The target is a DUF7661 domain-containing protein from Oxalobacteraceae.

Target sequence (residues cited without a prefix): MPAIKFNVFGRLVQVVHTAEGWRSYYPGADGKRRPASFIIPDFIEEDELVQYLGDLFHESASPGNPEVLRLD

Starting antibody Fv (heavy chain H:, light chain L:, each numbered sequentially): VH: EVQLQQSGGELAKPGASVKMSCKSSGYDFTEEIIHWAKQAAGAGLEWIGYIMLVIDRIAYNAAFKGKATLAADKSSSTAYMAAAALTSEDSAVYYCARSLTSPLDYWGQGTTLTVSS VL: DVLMTQAPLTLPVSLGDQASISCRSSQAPKSSSGNTLLEWYLQKPGQSPALLIYKVSRRYSGVPDRFSGSGSGTDFTLKISRVEAEDLGVYYCFQHSFNTATFGGGTKLEIK

This is the structural model for those sequences.
Amino acid sequence: MPAIKFNVFGRLVQVVHTAEGWRSYYPGADGKRRPASFIIPDFIEEDELVQYLGDLFHESASPGNPEVLRLD
Amino acid sequence: EVQLQQSGGELAKPGASVKMSCKSSGYDFTEEIIHWAKQAAGAGLEWIGYIMLVIDRIAYNAAFKGKATLAADKSSSTAYMAAAALTSEDSAVYYCARSLTSPLDYWGQGTTLTVSS
Amino acid sequence: DVLMTQAPLTLPVSLGDQASISCRSSQAPKSSSGNTLLEWYLQKPGQSPALLIYKVSRRYSGVPDRFSGSGSGTDFTLKISRVEAEDLGVYYCFQHSFNTATFGGGTKLEIK
């Protein structure tokens, strides 16, 4: 399944919808992605992911990185 | 092992308020979604709402907006449901249940509320 | 709001019979990403509800394989291939594929 890519207050995040629900990853400098520890409930729809990630990581917002952006 | 321990039964007069609790143990409470449901005597389950701890999101069944208030105390791993302006129609067993990503896999034992005249 | 309608309201059976319980929704409880969070719960007399089936057809851990769920669109079915005494109680379907959720009205499985 193709990953949905986000810039979450300056941090890159990839989200994949699988048969087991949403799975989240941080891309690594070595080109490999690593599982993220945060959970996205299965009922969160794809078009809600920007808002959900924004709510989840709101304390990471800064003047230079004020929002969550979908990149693809 | 996840356990949800609900507070004891309540007897209330019409017009009063009640606050009941649901203590979660055996898992990280901040990652849980706590749902609440009502079951009047002889009736089916009605969904009241949920509180999603990780983002502090609360959602309500429209029928319970203004009647029920959901809250949580993360330090004690306890979710709360309060109900105000009680009538005899609020007499029921109230359940809490939890999910992480999907189903309500653990349920509390229920709290019986009786609203007298 | 999504309405969930169960049929029948009461299902009398003999032990060993096959049982079939219907749940219909007023709109498909399927998100744009394909999530169909449709579940079945059993509430035995004097007990809290317990999860049987989630995501339409997946059995929860410890649930016997005589329970099977199926369905698509707005129509969902729970089947019990051989009813045992421990299966008696009230069955509820439940959808939570959206921000809010809905229980069906329940189906009481009882011995005739």
């Amino acid at each position: 399944m193709p990953a949905i890519k986000f810039n979450v207050f300056g941090r890159l995040v990839q989200v994949v919808h699988t048969a087991e629900g949403w799975r989240s990853y941080y891309p690594g400098a070595d080109g490999k992605r690593r599982p993220a520890s945060f959970i996205i409930p299965d009922f969160i729809e794809e078009d809600e992911l920007v808002q959900y990630l924004g709510d989840l990581f709101h304390e990471s917002a800064s003047p230079g990185n004020p929002e969550v952006l979908r990149l693809d | 092992e996840v356990q949800l321990q609900q507070s004891g039964g309540e007897l209330a007069k019409p017009g009063a308020s009640v606050k009941m609790s649901c203590k979660s143990s055996g898992y990280d409470f901040t990652e849980e979604i706590i749902h609440w449901a009502k079951q009047a005597a002889g009736a089916g389950l009605e969904w009241i709402g949920y509180i999603m701890l990780v983002i502090d999101r609360i959602a309500y069944n429209a029928a319970f907006k203004g009647k029920a208030t959901l809250a949580a105390d993360k330090s004690s791993s306890t979710a709360y449901m309060a109900a105000a302006a009680l009538t005899s129609e609020d007499s029921a067993v109230y359940y809490c249940a939890r999910s992480l990503t999907s189903p309500l896999d653990y349920w509390g034992q229920g709290t019986t509320l009786t609203v007298s005249s | 709001d999504v309405l969930m309608t169960q049929a029948p309201l009461t299902l009398p059976v003999s032990l060993g019979d096959q049982a079939s319980i219907s749940c219909r929704s007023s709109q498909a409880p399927k998100s744009s990403s394909g999530n169909t969070l449709l579940e079945w719960y059993l509430q035995k007399p004097g007990q809290s509800p317990a999860l049987l089936i989630y995501k339409v057809s997946r059995r929860y851990s410890g649930v016997p394989d005589r329970f099977s769920g199926s369905g698509s669109g707005t129509d969902f079915t729970l089947k019990i291939s051989r009813v045992e005494a421990e299966d008696l109680g009230v069955y509820y379907c439940f959808q939570h594929s959206f921000n809010t959720a809905t229980f069906g009205g329940g189906t009481k499985l009882e011995i005739k």

All structures described here, and every gain, loss or lack of change in binding, are computational estimates rather than measurements.

## Candidate 1

In L:p.Phe98Met + L:p.Ala101Ser, the original L:Phe98 grazes target Phe43 and Glu45, while L:Ala101 has no stable contact. Carrying these mutations, the binder is predicted to bind about as before, and the starting design remains the baseline. L:Met98 rests against Phe43, Ile44 and Glu48, L:Ser101 makes no lasting contact, and H:Ser102 gains a hydrogen bond to Asp42. The added contacts bring no evident benefit.

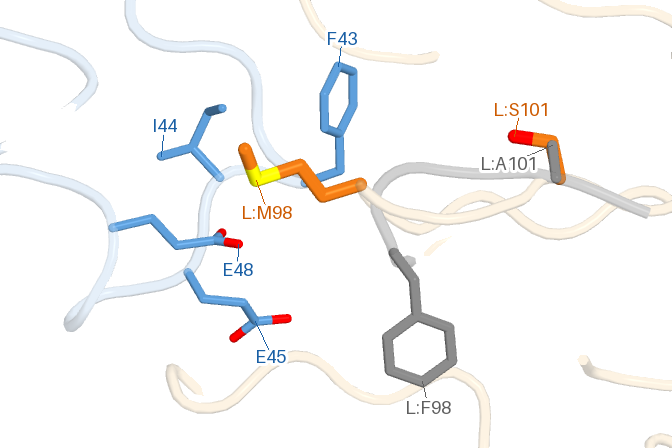
L:p.Phe98Met + L:p.Ala101Ser near target Phe43, Ile44, Glu45 and Glu48, with old side chains gray, new ones orange and target residues blue. These views use one predicted model apiece and draw its polar contacts as dashes; the text goes by what most predictions agree on, which may be fewer bonds.

## Candidate 2

H:p.Tyr50Met + L:p.Lys55Arg replaces a tyrosine lying against Phe43 and a lysine that salt-bridges Asp42 and hydrogen-bonds to the Ala19 backbone. With these installed, the candidate is predicted to be an inferior binder and is dropped. No reliable complex is obtained. Loss of aromatic packing or a poor fit of the bulkier arginine could be responsible.

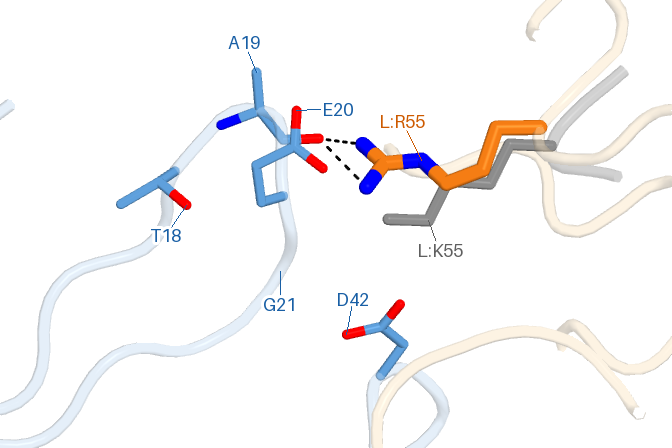
L:p.Lys55Arg beside target Ala19, Glu20 and Asp42.

## Candidate 3

In L:p.Ser33Thr + L:p.His96Val, the serine contacts His17 and Trp22, with a backbone hydrogen bond to His17, and the histidine only brushes Phe43. The pair strengthens the modelled interaction and becomes the baseline. L:Thr33 keeps the serine's contacts and adds a hydrogen bond to His17. L:Val96 packs against Phe43, and L:Phe98 settles onto Phe43, Ile44 and Glu48. Better nonpolar enclosure of Phe43 is a plausible contributor, although neither mutation is tested alone.

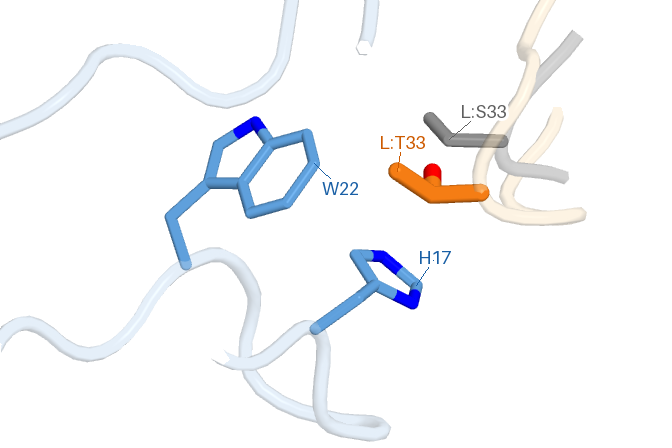
L:p.Ser33Thr with target His17 and Trp22.

## Candidate 4

L:p.Lys30Glu + L:p.Phe98Ile alters a lysine at the fringe of Glu45 and a phenylalanine contacting Phe43, Ile44, Glu48 and Gln51. For predicted binding, the pair is essentially inconsequential, and the baseline stands. L:Glu30 has no persistent contact, and L:Ile98 retains all but the Gln51 contact. An aromatic ring therefore seems dispensable at L:98.

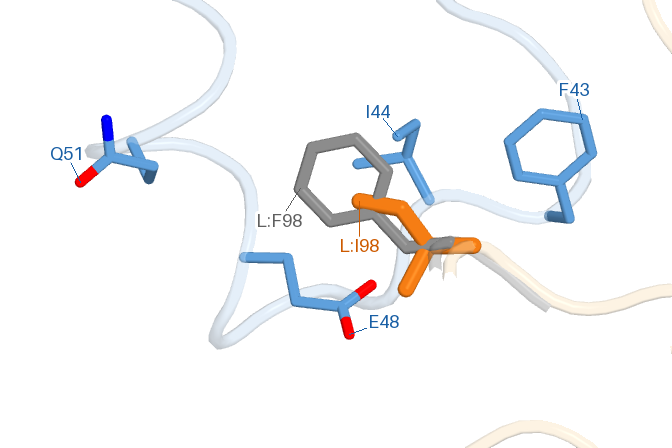
L:p.Phe98Ile among target Phe43, Ile44, Glu48 and Gln51.

## Candidate 5

H:p.Tyr50Glu + L:p.Phe98Leu replaces the tyrosine, now only lightly touching Phe43, and the phenylalanine spanning Phe43, Ile44, Glu48 and Gln51. These mutations are expected to weaken the complex greatly and are discarded. The binder cannot be placed with confidence. Since methionine and isoleucine are tolerated at L:98, the likelier cause is a carboxylate beside Phe43 on an already acidic surface.

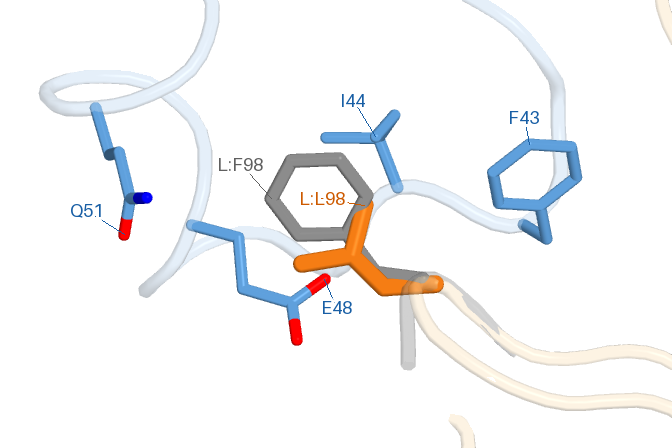
L:p.Phe98Leu with target Phe43, Ile44, Glu48 and Gln51.

## Candidate 6

This candidate is H:p.Thr101Val + L:p.Ser31Pro + L:p.Asn35Glu + L:p.Ser97His. Beforehand, H:Thr101 and Asp42 share a main-chain hydrogen bond, L:Ser31 forms a backbone hydrogen bond with Glu45, L:Asn35 hydrogen-bonds to His17, and L:Ser97 skims Phe43. The mutated binder is predicted to bind less readily and is not retained.

All of those hydrogen bonds disappear, which probably explains the decline. H:Val101 lies against Pro41 and Asp42, while L:Pro31, lacking an amide hydrogen, merely grazes Asp42 and Glu45. L:Glu35 contacts Ala19 instead of His17, and L:His97 remains marginal to Phe43.

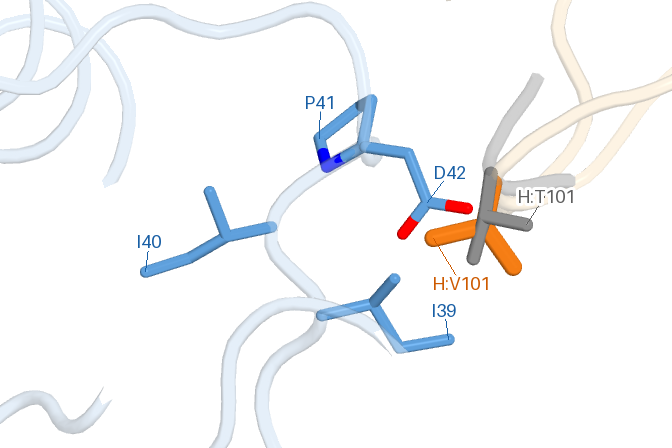
H:p.Thr101Val along target Ile39 to Asp42.

## Candidate 7

In H:p.Leu100Val + L:p.Phe98Arg, the leucine makes slight contact with Ile39 and Pro41, and the phenylalanine covers Phe43, Ile44, Glu48 and Gln51. With both installed, the candidate is a superior binder in the model and becomes the baseline. H:Val100 packs against Ile39, L:Arg98 forms salt bridges with Asp47 and Glu48, and H:Arg57 also pairs with Glu48. Charge complementarity with this acidic helix may supply what the nonpolar L:98 variants do not, though the valine may share the credit.

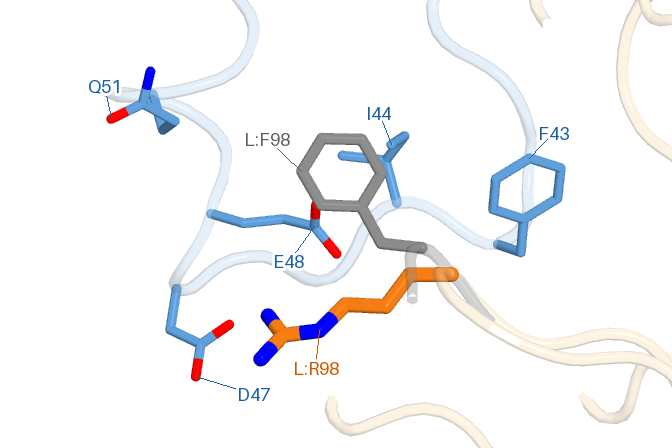
L:p.Phe98Arg near target Phe43, Asp47 and Glu48.

## Candidate 8

H:p.Ile55Thr + H:p.Val100Phe changes an isoleucine seated on Tyr52, Asp55 and Leu56 and the valine on Ile39. The pair weakens the computed interaction, so the baseline is unchanged. H:Thr55 keeps the same partners and H:Met52 reaches Tyr52, but H:Phe100 loses Ile39. Both H:Thr101 and H:Ser102 lose their hydrogen bonds to Asp42, suggesting that the large ring displaces CDR-H3.

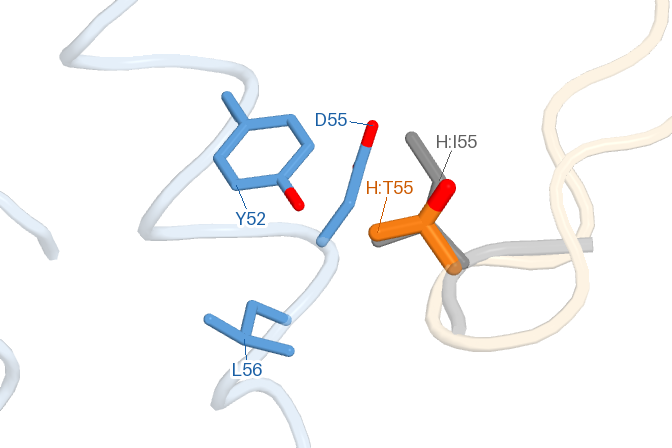
H:p.Ile55Thr against target Tyr52, Asp55 and Leu56.

## Candidate 9

In H:p.Val54Pro + L:p.Asn35Asp, the valine lies at the edge of Tyr52 and Leu56, and the asparagine now touches His17 without a hydrogen bond. The pair is beneficial for predicted binding and is carried forward. H:Pro54 remains peripheral, whereas L:Asp35 hydrogen-bonds to His17. A short carboxylate may reach the imidazole in a geometry that the longer glutamate misses, and proline may also stiffen CDR-H2.

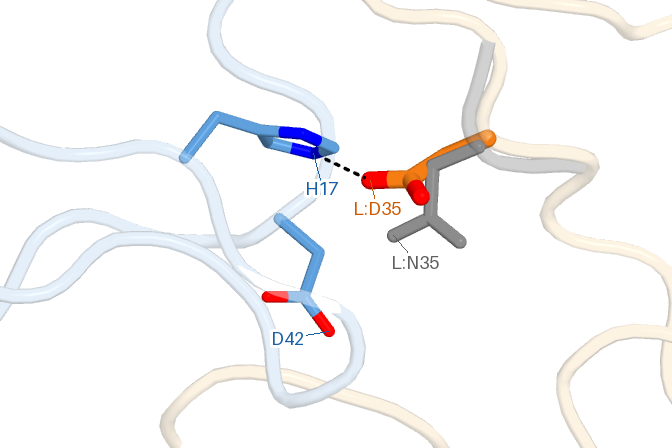
L:p.Asn35Asp with target His17 and Asp42.

## Candidate 10

H:p.Met52Asp + L:p.Arg98Pro replaces a methionine resting on Pro41 and Phe43 and the arginine that contacts Glu45 and pairs with Asp47 and Glu48. The complex is expected to be much weaker, and the candidate is rejected. No dependable binding mode emerges. Either change could suffice, since aspartate brings charge to a nonpolar patch and proline cannot form the salt bridges.

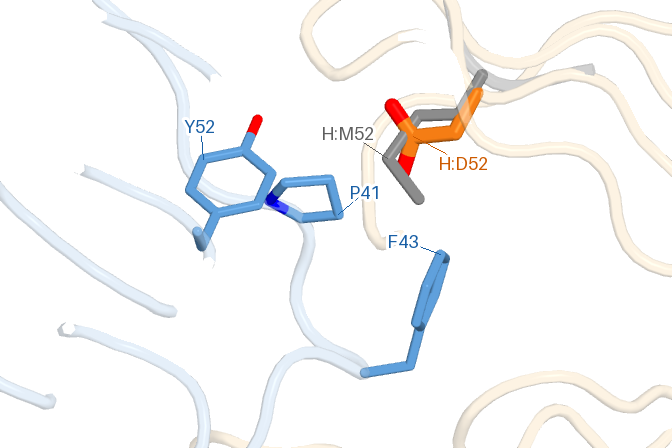
H:p.Met52Asp, superposed on the earlier design's pose, near target Pro41, Phe43 and Tyr52.

## Candidate 11

In H:p.Tyr50Asn + H:p.Ser102Ala, the tyrosine packs against Phe43 and the serine hydrogen-bonds to Asp42. With these mutations, the binder is predicted to engage the target less readily, and the baseline stays. H:Asn50 makes no stable contact, and H:Ala102 touches Asp42 but has no hydroxyl to offer it. The contact of H:Met52 with Pro41 and the salt bridge from H:Arg57 to Glu48 also lapse, consistent with a loosening across CDR-H2.

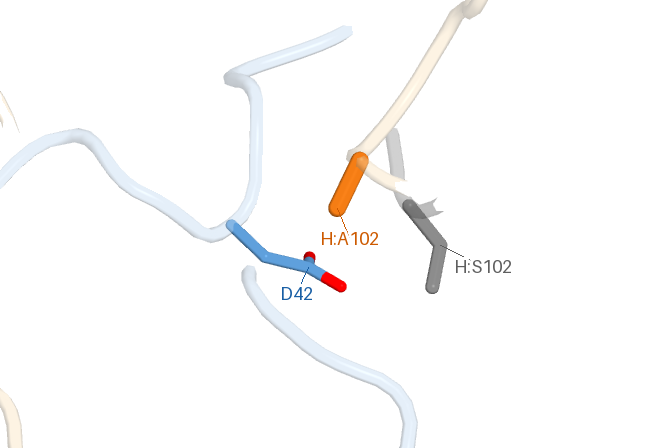
H:p.Ser102Ala beside target Asp42.

## Candidate 12

This candidate is H:p.Ser99Met + L:p.Lys30Leu + L:p.Ser31Leu + L:p.Thr100Ser. Of the original residues, L:Ser31 brushes Glu45 and the others have no consistent target contact. With the set installed, the candidate is predicted to be a superior binder and becomes the baseline.

H:Met99 and L:Leu31 both reach Phe43, the leucine also contacts Glu45, and H:Thr101 gains Pro41. L:Leu30 and L:Ser100 make no stable contact. Further burial of Phe43 presumably outweighs the loss of a hydrogen bond from L:Thr33 to His17 and of the contact between L:Arg98 and Glu45.

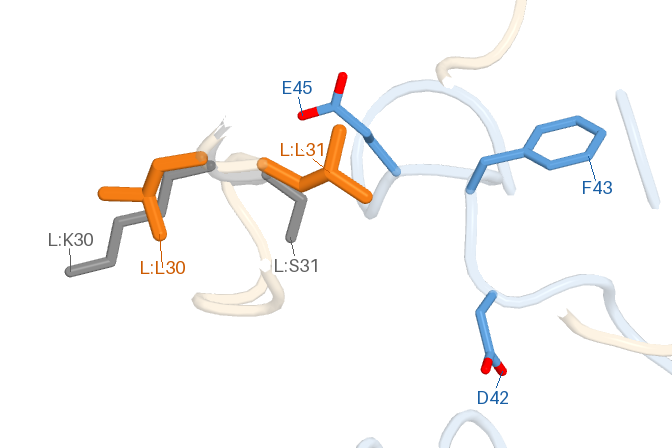
L:p.Ser31Leu + L:p.Lys30Leu near target Asp42, Phe43 and Glu45.

## Candidate 13

H:p.Glu31Leu + H:p.Met52Leu substitutes residues lying against Ile39 and Phe43, respectively. The pair leaves the modelled interaction roughly unchanged and is not adopted. H:Leu31 still contacts Ile39, and H:Leu52 exchanges Phe43 for Pro41. The charge at H:31 appears unimportant, and H:52 seems to accept another nonpolar side chain of similar size.

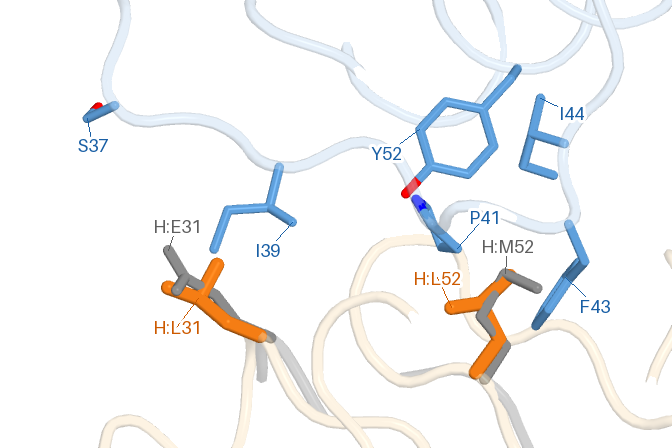
H:p.Met52Leu + H:p.Glu31Leu with target Ile39, Pro41 and Phe43.

## Candidate 14

In H:p.Ile55Arg + H:p.Ser102Pro, the isoleucine contacts Tyr52, Asp55 and Leu56, and the serine hydrogen-bonds to Asp42. For predicted binding, the pair is severely harmful, and it is discarded. H:Arg55 keeps Asp55 and hydrogen-bonds to His58 but leaves Tyr52 and Leu56, which H:Met52 and H:Pro54 pick up. H:Pro102 touches Asp42 and Phe43, yet the hydrogen bonds to Asp42 from this position and H:Thr101 are gone. The new packing apparently cannot replace that polar anchor.

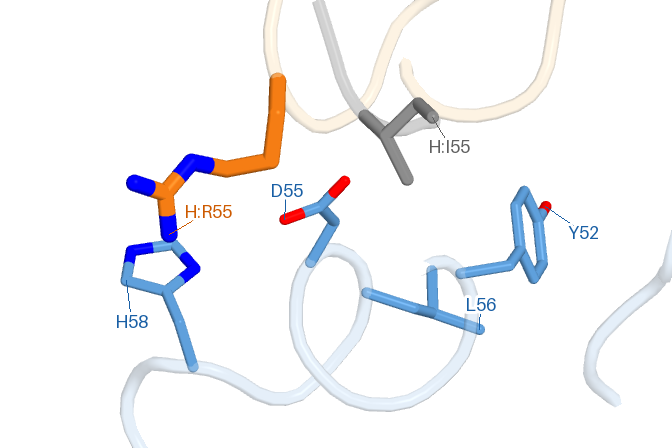
H:p.Ile55Arg with target Tyr52, Asp55, Leu56 and His58.

## Candidate 15

L:p.Thr33Asn + L:p.Asp35Asn alters the threonine on His17 and Trp22 and reverts the aspartate, which hydrogen-bonds to His17 but sits near the like-charged Asp42. These mutations are expected to weaken the complex and are not kept. L:Asn33 preserves the packing and forms a backbone hydrogen bond with His17, whereas L:Asn35 only skims His17 and Asp42. Together with candidate 9, this suggests that the aspartate's hydrogen bond is worth the nearby repulsion.

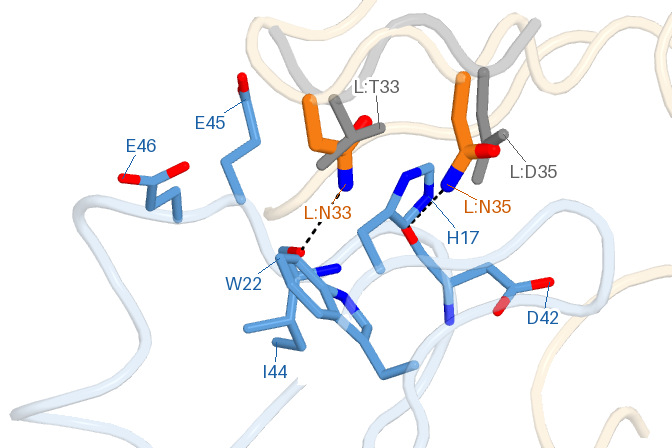
L:p.Thr33Asn + L:p.Asp35Asn near target His17, Trp22 and Asp42.

## Candidate 16

This candidate is H:p.Tyr27Phe + H:p.Thr101Val + L:p.Ser32Ala + L:p.Leu37Ser. In the baseline, H:Tyr27 grazes Ile39, and H:Thr101 contacts Pro41 and bonds to the Asp42 main chain. L:Ser32 hydrogen-bonds to Glu45, and L:Leu37 lies against Asp42 and Phe43. The mutated binder is predicted to bind far less readily, leaving the baseline in place. Its position on the target is unresolved. Simultaneous loss of polar and nonpolar support along Pro41 to Glu45 is a likely cause, but no single mutation can be blamed.

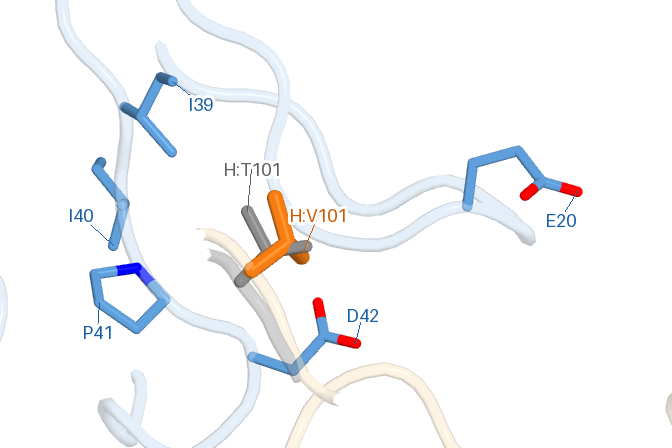
H:p.Thr101Val beside target Ile39, Pro41 and Asp42.

## Candidate 17

L:p.Leu31Met + L:p.Leu37Asp replaces leucines that flank Phe43, the first also touching Glu45 and the second Asp42. With these installed, the candidate is a markedly inferior binder in the model and is rejected. L:Met31 keeps the leucine's contacts and adds Asp42. L:Asp37 loses the packing and places its charge close to Asp42, while L:Lys55 loses its hydrogen bond to Ala19. Although L:Thr33 regains its bond to His17, repulsion and reduced cover of Phe43 probably dominate.

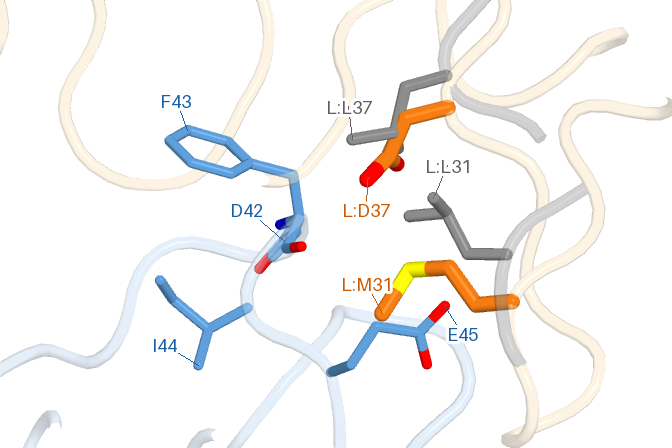
L:p.Leu31Met + L:p.Leu37Asp along target Asp42 to Glu45.

## Resulting design and target preferences

Candidate 12 is the best design overall, combining its own mutations with those of candidates 3, 7 and 9. It is predicted to bind far better than the starting design, and its interface is modelled with confidence.

Final sequence: VH: EVQLQQSGGELAKPGASVKMSCKSSGYDFTEEIIHWAKQAAGAGLEWIGYIMLPIDRIAYNAAFKGKATLAADKSSSTAYMAAAALTSEDSAVYYCARMVTSPLDYWGQGTTLTVSS VL: DVLMTQAPLTLPVSLGDQASISCRSSQAPLLSTGDTLLEWYLQKPGQSPALLIYKVSRRYSGVPDRFSGSGSGTDFTLKISRVEAEDLGVYYCFQVSRNSATFGGGTKLEIK

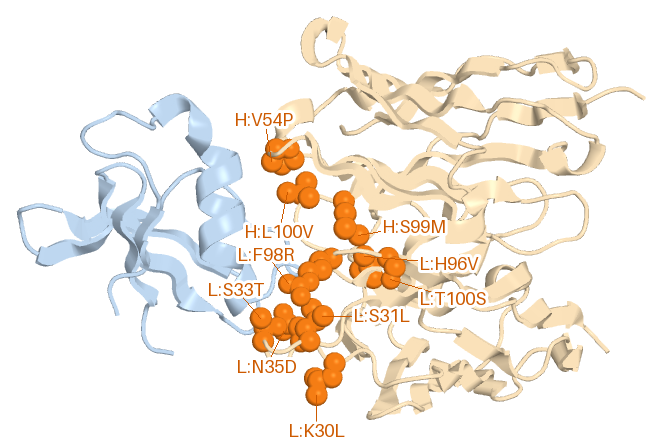
The final complex, with the target pale blue, the binder pale orange and side chains differing from the start shown as orange spheres.

The predictions favor a nonpolar enclosure for target Phe43, built from H:Ile33, H:Tyr50, H:Met52, H:Met99, L:Leu31, L:Leu37 and L:Val96. Alongside it, compact aliphatic residues suit Ile39 (H:Val100) and the helix bearing Tyr52 and Leu56 (H:Ile55). Asp42 is best met by the H:Thr101 backbone, the H:Ser102 hydroxyl and the charge of L:Lys55, and Glu45 by hydrogen bonds from L:Ser32. Arginines at L:98, H:57 and L:58 complement Asp47, Glu48 and Glu20, while L:Thr33 and L:Asp35 serve the His17 and Trp22 site.

The predictions disfavor acidic residues in the Phe43 enclosure (H:50, H:52 and L:37), replacement of H:Tyr50, a bulky ring at H:100, and changes that cost CDR-H3 its hydrogen bonds to Asp42. Because every candidate combines mutations, these preferences for individual positions remain inferences.